The surface that the binder covers on its target, an ankyrin repeat domain-containing protein from Helicobacter, runs from a helix bearing aromatic and charged side chains, across a partly hydrophobic loop, to a region of strands. All structures and binding effects described here are computed predictions, and none is an experimental result.

The target has the sequence: MKHTIFFLVFLLFGYARADSIDTPTQQTHKIQSSLYKKWEKQWGNYQWNNNAIGNKSYAFETAYIIIEMIDKSDIDGLSYLYQALQKDKEHNMAFLNGIIGEPTFEKKAIDKANFEALEFLLKNDVIDINATISDDALQEYSLPTYATQKLQEAKAKGDSKAIQNYEKIIKFLQEYETK

The starting design is a helical minibinder of 94 residues: MDVVELTVIVANKFVKKLGGDDLTEHDIKRVKKNARRALKKVEGKELNDEDYADIIVQVVAEFMKFVKGHEANDEDIQKIENMAKEEVDKYNKQ

This is the structural model for those sequences.
């Protein structure tokens, strides 16, 4: 029996919301996200098994496509992918929570001023509100502190759209912490 | 086991296998930071040699993808895993 460290499943979060019948639509012509269609074609029917290399490839490529969906603000793709991952929630959520690289999902979302992606990730427990972000100097920040720095950068550049998005992000994170 | 140092060794070996140069000091710091974060996520669990090798593979593959722009295919992942197992074995024999 192979046990892989990618899957840092902590006891109380491995279940809970999986009793839904919300099986995502697998027909590619109904789905407009090209990134989701790309992932679905190769991995949509993948089942966790004893092949450690295959499981690793699946986990890496799923994480990488999520990063790309965040980068391109493909929120529909994120939604379809998240629903597809629920059919094996225990394995799929464990590896998503175990992502450690650069960028993490939360770092990519905040770097892109992507409120909608960040909201999706938090509400669906893909990321933890207490996660930290490393900047390029390898300094660690809380999510609100990092977002505040990005707001100041956007103000310095006069990027009014980014300013609006960072203000939304900061307000959301502050309200989320009080829950 | 010094998984942080072994991760650096494997990352450097794999970069050089692809024809690259030795890791910079900044790259080494990034790899070490990510290895420490991976170890923190498994803090309190008993880990065997295969688990240590898996940590190394994860950190190296993510580093290659996001810092060096090289997405590891199945063959690359297998190569990194073989290197990681070799380094774990070497560590255990000293």
């Amino acid at each position: 029996m192979k046990h892989t460290i990618f899957f840092l499943v902590f006891l109380l979060f491995g279940y809970a919301r999986a009793d839904s019948i919300d099986t995502p639509t697998q027909q590619t012509h109904k789905i407009q996200s090209s990134l989701y269609k790309k992932w679905e074609k190769q991995w949509g029917n993948y089942q966790w098994n004893n092949n450690a290399i295959g499981n690793k490839s699946y986990a890496f490529e799923t994480a990488y496509i999520i990063i790309e969906m965040i980068d391109k603000s493909d929120i529909d793709g994120l939604s379809y992918l998240y629903q597809a991952l629920q059919k094996d929630k225990e394995h799929n959520m464990a590896f998503l929570n175990g992502i450690i690289g650069e960028p993490t999902f939360e770092k990519k979302a905040i770097d892109k001023a992507n409120f909608e992606a960040l909201e999706f990730l938090l509400k669906n427990d893909v990321i933890d509100i207490n996660a930290t972000i490393s900047d390029d100097a390898l300094q660690e920040y809380s999510l609100p502190t990092y977002a505040t720095q990005k707001l100041q950068e956007a103000k310095a550049k006069g990027d009014s759209k980014a300013i609006q998005n960072y203000e939304k992000i900061i307000k959301f994170l502050q309200e989320y912490e009080t829950k | 086991m010094d998984v942080v140092e072994l991760t650096v060794i494997v990352a450097n070996k794999f970069v050089k296998k692809l024809g690259g140069d030795d890791l910079t000091e900044h790259d080494i710091k990034r790899v070490k930071k990510n290895a420490r974060r991976a170890l923190k996520k498994v803090e309190g669990k008993e880990l065997n040699d295969e688990d240590y090798a898996d940590i190394i593979v994860q950190v190296v593959a993510e580093f290659m993808k996001f810092v060096k722009g090289h997405e590891a295919n199945d063959e690359d992942i297998q190569k990194i895993e073989n290197m990681a197992k070799e380094e774990v074995d070497k560590y255990n024999k000293q």

In the starting complex, binder helix 2 lies against target Ile100 in the loop and Ser134 and Leu138 in the strands. Helix 3 spans that loop and the target helix carrying Lys56, Phe60 and Tyr64, while helix 4 meets the same target helix from Ile53 to Phe60. Each mutant is made from, and compared with, the best design so far, called the incumbent.

## Mutant 1: A61V

The predicted affinity of A61V rises far above that of the starting design. In binder helix 3, both alanine and valine rest against target Phe60. The two extra methyl groups of valine probably fill space beside the ring that alanine leaves empty. This mutant becomes the incumbent.

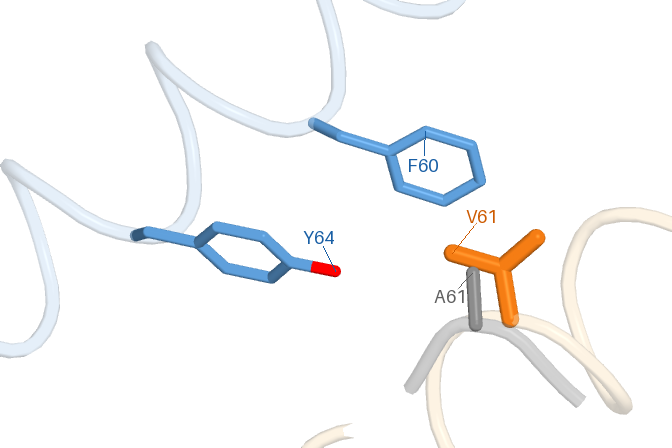
A61V with target Phe60 and Tyr64, showing the old side chain in gray, the new one in orange and target residues in blue. Only one of the repeated predictions is pictured each time, with dashes for its possible hydrogen bonds; only those that persist from model to model count as bonds in the text.

## Mutant 2: K33L

With K33L, interaction with the target is predicted to be favoured. Lys33, in binder helix 2, touches target Leu138, hydrogen-bonds to Ser134 and forms a salt bridge with Glu140. Leucine gives up the polar bonds and lies against Leu138 and Glu140, which suggests that nonpolar packing is worth more here. The change is carried forward.

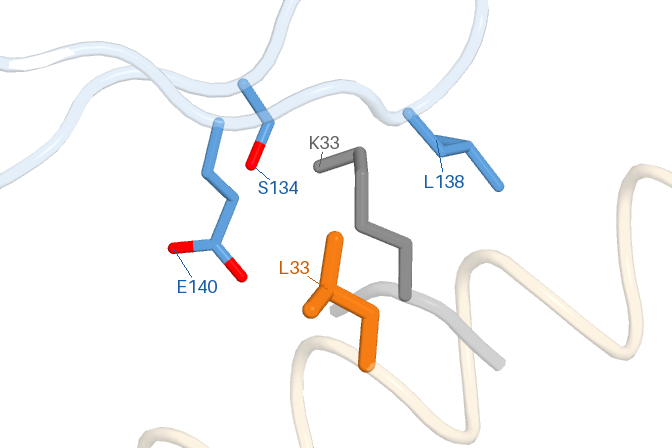
K33L beside target Ser134, Leu138 and Glu140.

## Mutant 3: V61I

The modelled grip of V61I is far looser than the incumbent's. Isoleucine still meets target Phe60, but binder Ile77 loses its contact with that ring. The added carbon may crowd a space that valine already fills, and Val61 is retained.

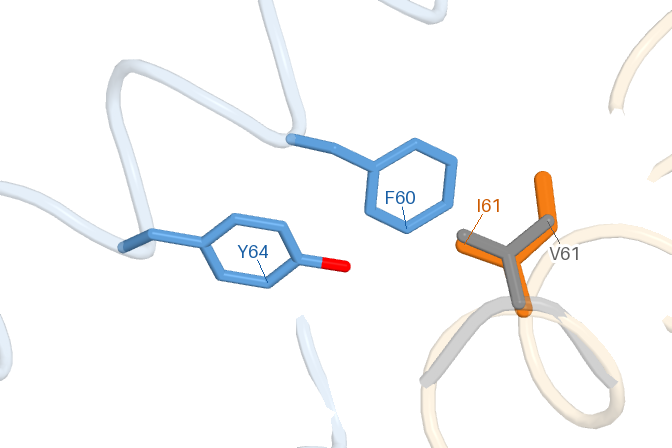
V61I beside target Phe60 and Tyr64.

## Mutant 4: R37E

Binding after R37E is computed to be much weaker. Arg37, in binder helix 2, touches target Ile100, hydrogen-bonds to the Thr132 backbone and pairs with Glu140. Glutamate loses these interactions and brings a negative charge near Glu140, while binder Ala38 parts from Ile100. Repulsion plausibly compounds the losses, so arginine stays.

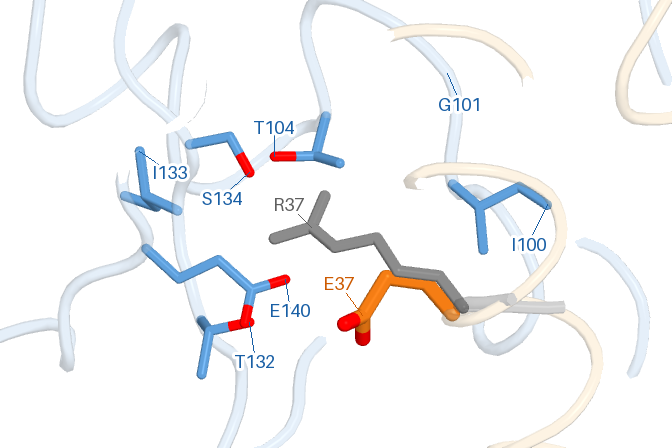
R37E among target Ile100, Gly101, Thr104, Thr132, Ile133, Ser134 and Glu140.

## Mutant 5: E81R

The expected affinity of E81R sinks far below that of the incumbent. Glu81, in binder helix 4, forms a salt bridge with target Lys56. Arginine sets a positive charge beside that lysine, presumably turning attraction into repulsion, and the change is discarded.

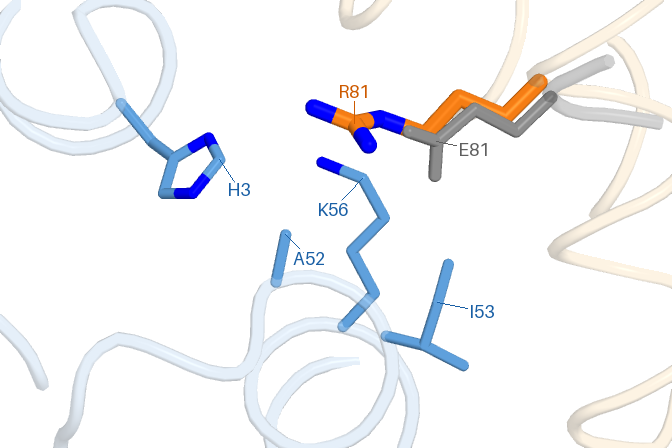
E81R with target His3, Ala52, Ile53 and Lys56.

## Mutant 6: E81K

Under E81K, the modelled interaction is strongly disfavoured. Lysine forfeits the salt bridge and only grazes target Ala52, Ile53 and Lys56. Since both positive replacements fare badly, the loss of the acidic partner for Lys56 is the likely common cause. The binder keeps Glu81.

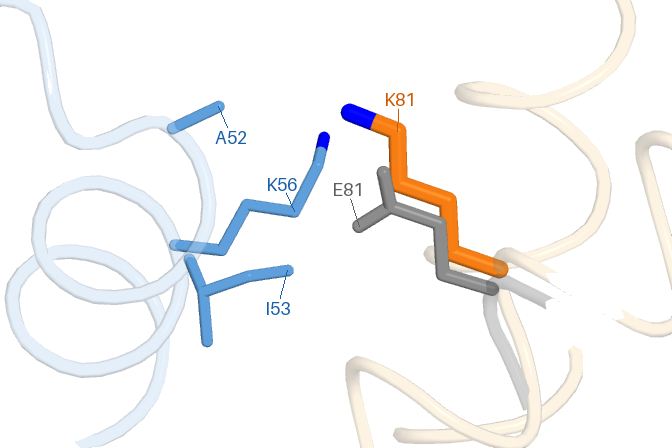
E81K with target Ala52, Ile53 and Lys56.

## Mutant 7: K41W

K41W is predicted to hold the target more loosely. Lys41, in binder helix 2, hydrogen-bonds to the backbone of target Asn97 and leans on Ile100, whereas tryptophan touches target Val9 and Asn97 without that bond. Binder Arg37 also loses its bridge to Glu140, and binder Glu62 its contact with Ile100. The bulky ring seems to unsettle its surroundings, and lysine remains.

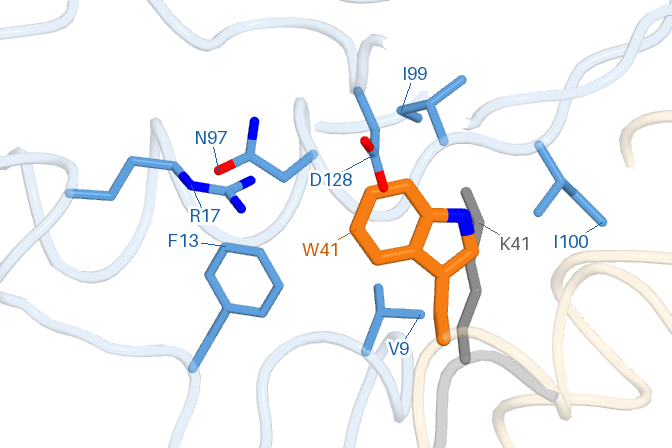
K41W among target Val9, Phe13, Arg17, Asn97, Ile99, Ile100 and Asp128.

## Mutant 8: R30P

Predicted binding after R30P is far weaker. Arg30, in binder helix 2, pairs with target Glu102 and touches Leu138. The mutant docks differently, with proline against target Phe60 and Ile99. Proline lacks both the charge and the backbone hydrogen that a helix uses, and either loss could contribute. The incumbent stands.

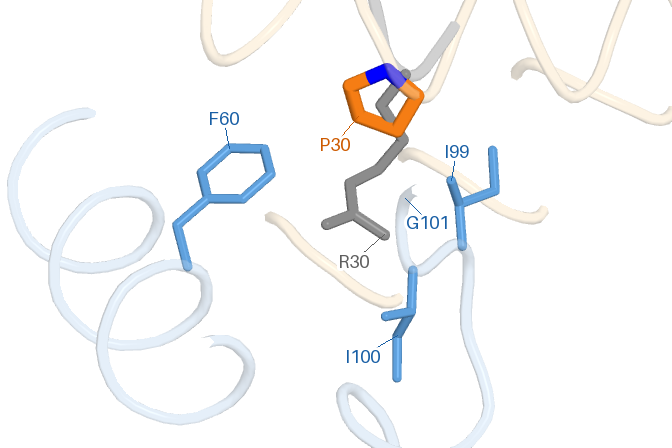
R30P with target Phe60, Ile99, Ile100 and Gly101, the old binder superimposed on the new pose.

## Mutant 9: I77M

The computed affinity of I77M falls below the incumbent's. At this site in binder helix 4, methionine meets target Lys56, Ser57 and Phe60 just as isoleucine does, but the bridge from binder Glu81 to Lys56 disappears. The cost may therefore be indirect, with the longer side chain disturbing the lysine. Ile77 is kept.

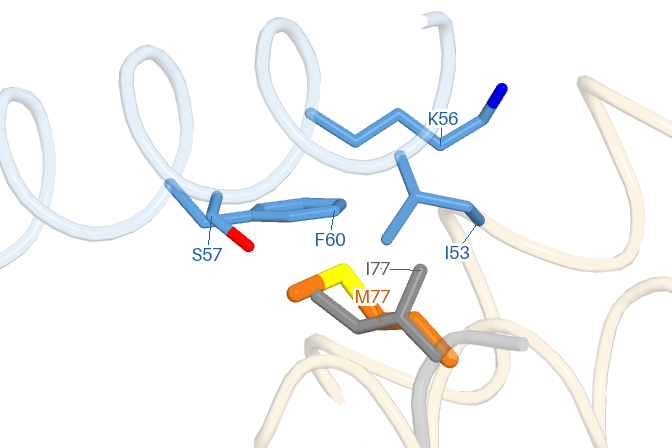
I77M beside target Ile53, Lys56, Ser57 and Phe60.

## Mutant 10: D74W

D74W is expected to disfavour the interaction. Asp74, in binder helix 4, touches target Ile53 and hydrogen-bonds to Ser57. Tryptophan preserves only the Ile53 contact, and although binder Val59 now reaches target Ile100, this apparently does not repay the lost bond. The change is dropped.

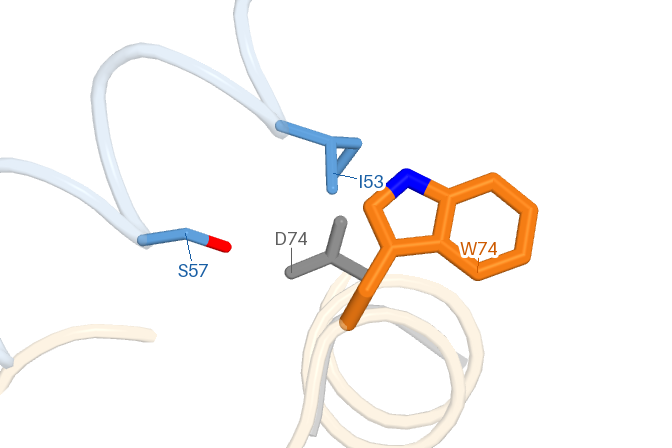
D74W beside target Ile53 and Ser57.

## Mutant 11: E62F

The predicted grip of E62F is tighter than before. Glu62, in binder helix 3, touches target Ile99 and Ile100 and hydrogen-bonds to the Gly101 backbone. Phenylalanine instead sits among target Phe60, Tyr64, Ile99 and Gly101, a largely nonpolar setting that probably suits a ring better than a charge. Binder Val57 gains contact with target Phe60, and binder Phe66 with target Ile67, although Arg37 of the binder loses its bond to Thr132. This mutant becomes the incumbent, carrying A61V+K33L+E62F.

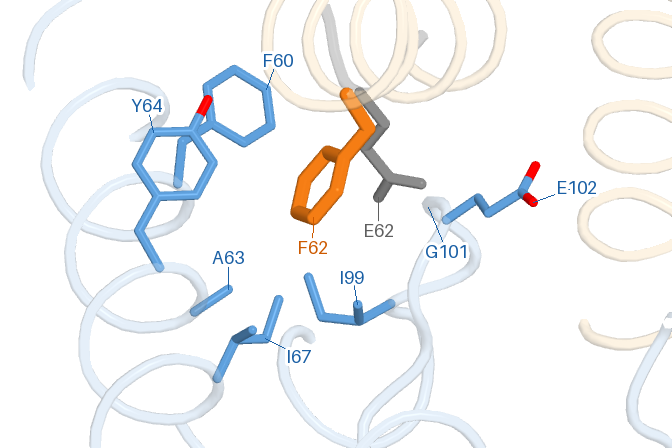
E62F among target Phe60, Ala63, Tyr64, Ile67, Ile99, Gly101 and Glu102.

## Mutant 12: D54K

Binding after D54K is modelled as much weaker. Asp54, in binder helix 3, forms a salt bridge with target Lys56, whereas lysine finds no lasting partner. Binder Val57 and Ile77 also come away from target Phe60 and Ser57, respectively. As at binder position 81, an acid facing Lys56 appears important, and it is retained.

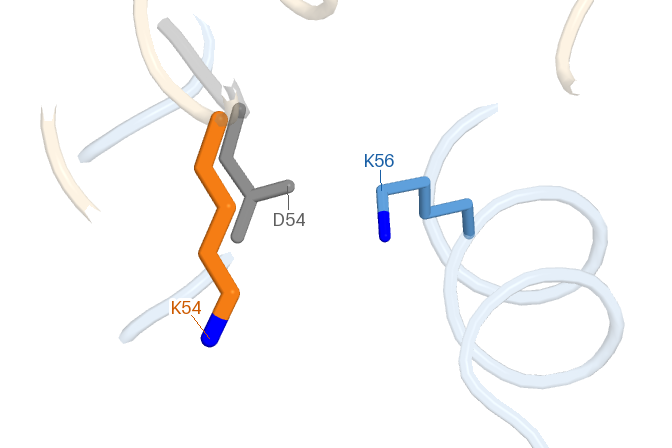
D54K with target Lys56.

## Mutant 13: E71R

The predicted affinity of E71R stays about level with the incumbent's. Glu71, in a binder loop, rests on target Tyr64 near the like-charged Glu61. Arginine pairs with Glu61 but leaves Tyr64, while binder Arg37 regains its bond to target Thr132 and touches Ile133. These gains and the loss may cancel, and the change is not adopted.

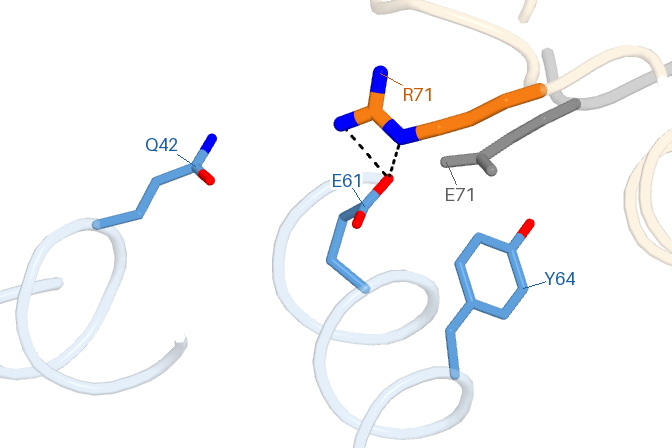
E71R with target Gln42, Glu61 and Tyr64.

## Mutant 14: R37H

Under R37H, the computed interaction is essentially unaffected. In this incumbent, binder Arg37 only brushes the target, whereas histidine hydrogen-bonds to target Glu102 and touches Ser134. Binder Asn34 also meets Glu102, and binder Lys41 trades its bond to target Asn97 for a bridge to Glu106. Against this, binder His26 and Val57 lose target Asp136 and Lys56, respectively. Contacts seem to be redistributed without net benefit, so arginine stays.

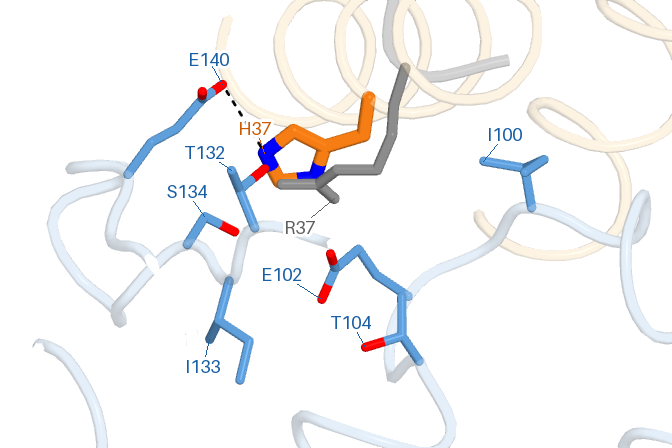
R37H among target Ile100, Glu102, Thr104, Thr132, Ile133, Ser134 and Glu140.

## Mutant 15: Q78E

The modelled grip of Q78E is not appreciably tighter or looser. In binder helix 4, glutamine and the similarly shaped glutamate both lie against target Ile53. The new charge finds no evident partner, and the incumbent is unchanged.

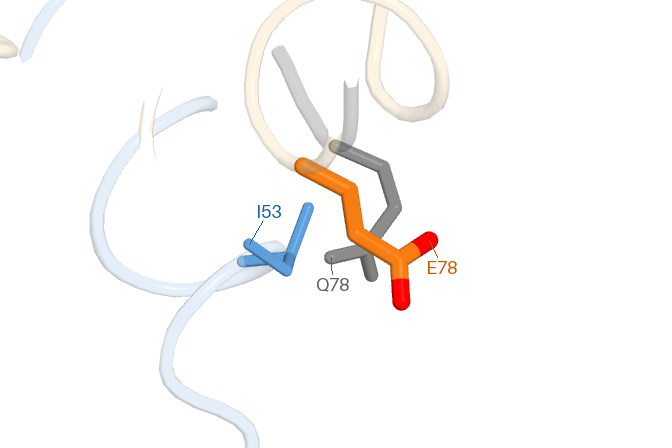
Q78E beside target Ile53.

## Mutant 16: Q78Y

Expected binding after Q78Y is about the same. Tyrosine touches target Ile53 as glutamine does and reaches nothing new, suggesting that the site has room for a ring but little use for one. The binder keeps Gln78.

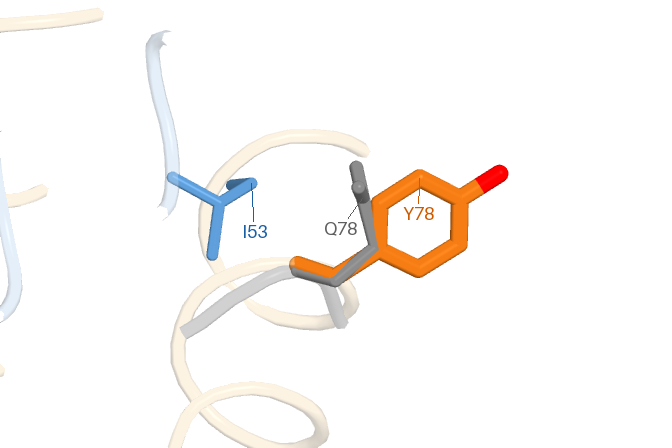
Q78Y beside target Ile53.

## Requirements of the surface

The best design overall is A61V+K33L+E62F, which has a confidently modelled interface and is predicted to bind far better than the starting design.

Its sequence is: MDVVELTVIVANKFVKKLGGDDLTEHDIKRVKLNARRALKKVEGKELNDEDYADIIVQVVVFFMKFVKGHEANDEDIQKIENMAKEEVDKYNKQ

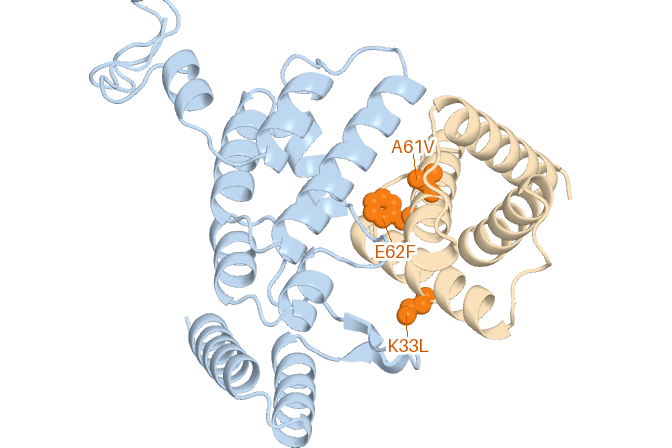
The whole final complex, with the target in pale blue, the binder in pale orange and side chains that differ from the start as orange spheres.

The predictions favour a closely fitted nonpolar centre around target Phe60 and Tyr64. Valine suits binder position 61 better than alanine or isoleucine, phenylalanine suits 62 better than glutamate, and isoleucine suits 77 better than methionine. Binder Val57 and Phe66 extend this packing, although neither is varied here. Beside target Leu138, leucine is preferred to lysine at binder position 33.

Around that centre, the predictions favour specific polar partners: acids at binder positions 54 and 81 for target Lys56, aspartate at 74 for target Ser57, and lysine at 41 for the backbone of target Asn97. Binder positions 71 and 78 tolerate the replacements tried, and 37 accepts arginine or histidine. The features to avoid, on these predictions, are positive charge facing target Lys56, an acid at binder position 37 near target Glu140, proline at position 30 within helix 2, and bulk that crowds target Phe60 or displaces the hydrogen bonds of binder Lys41 and Asp74.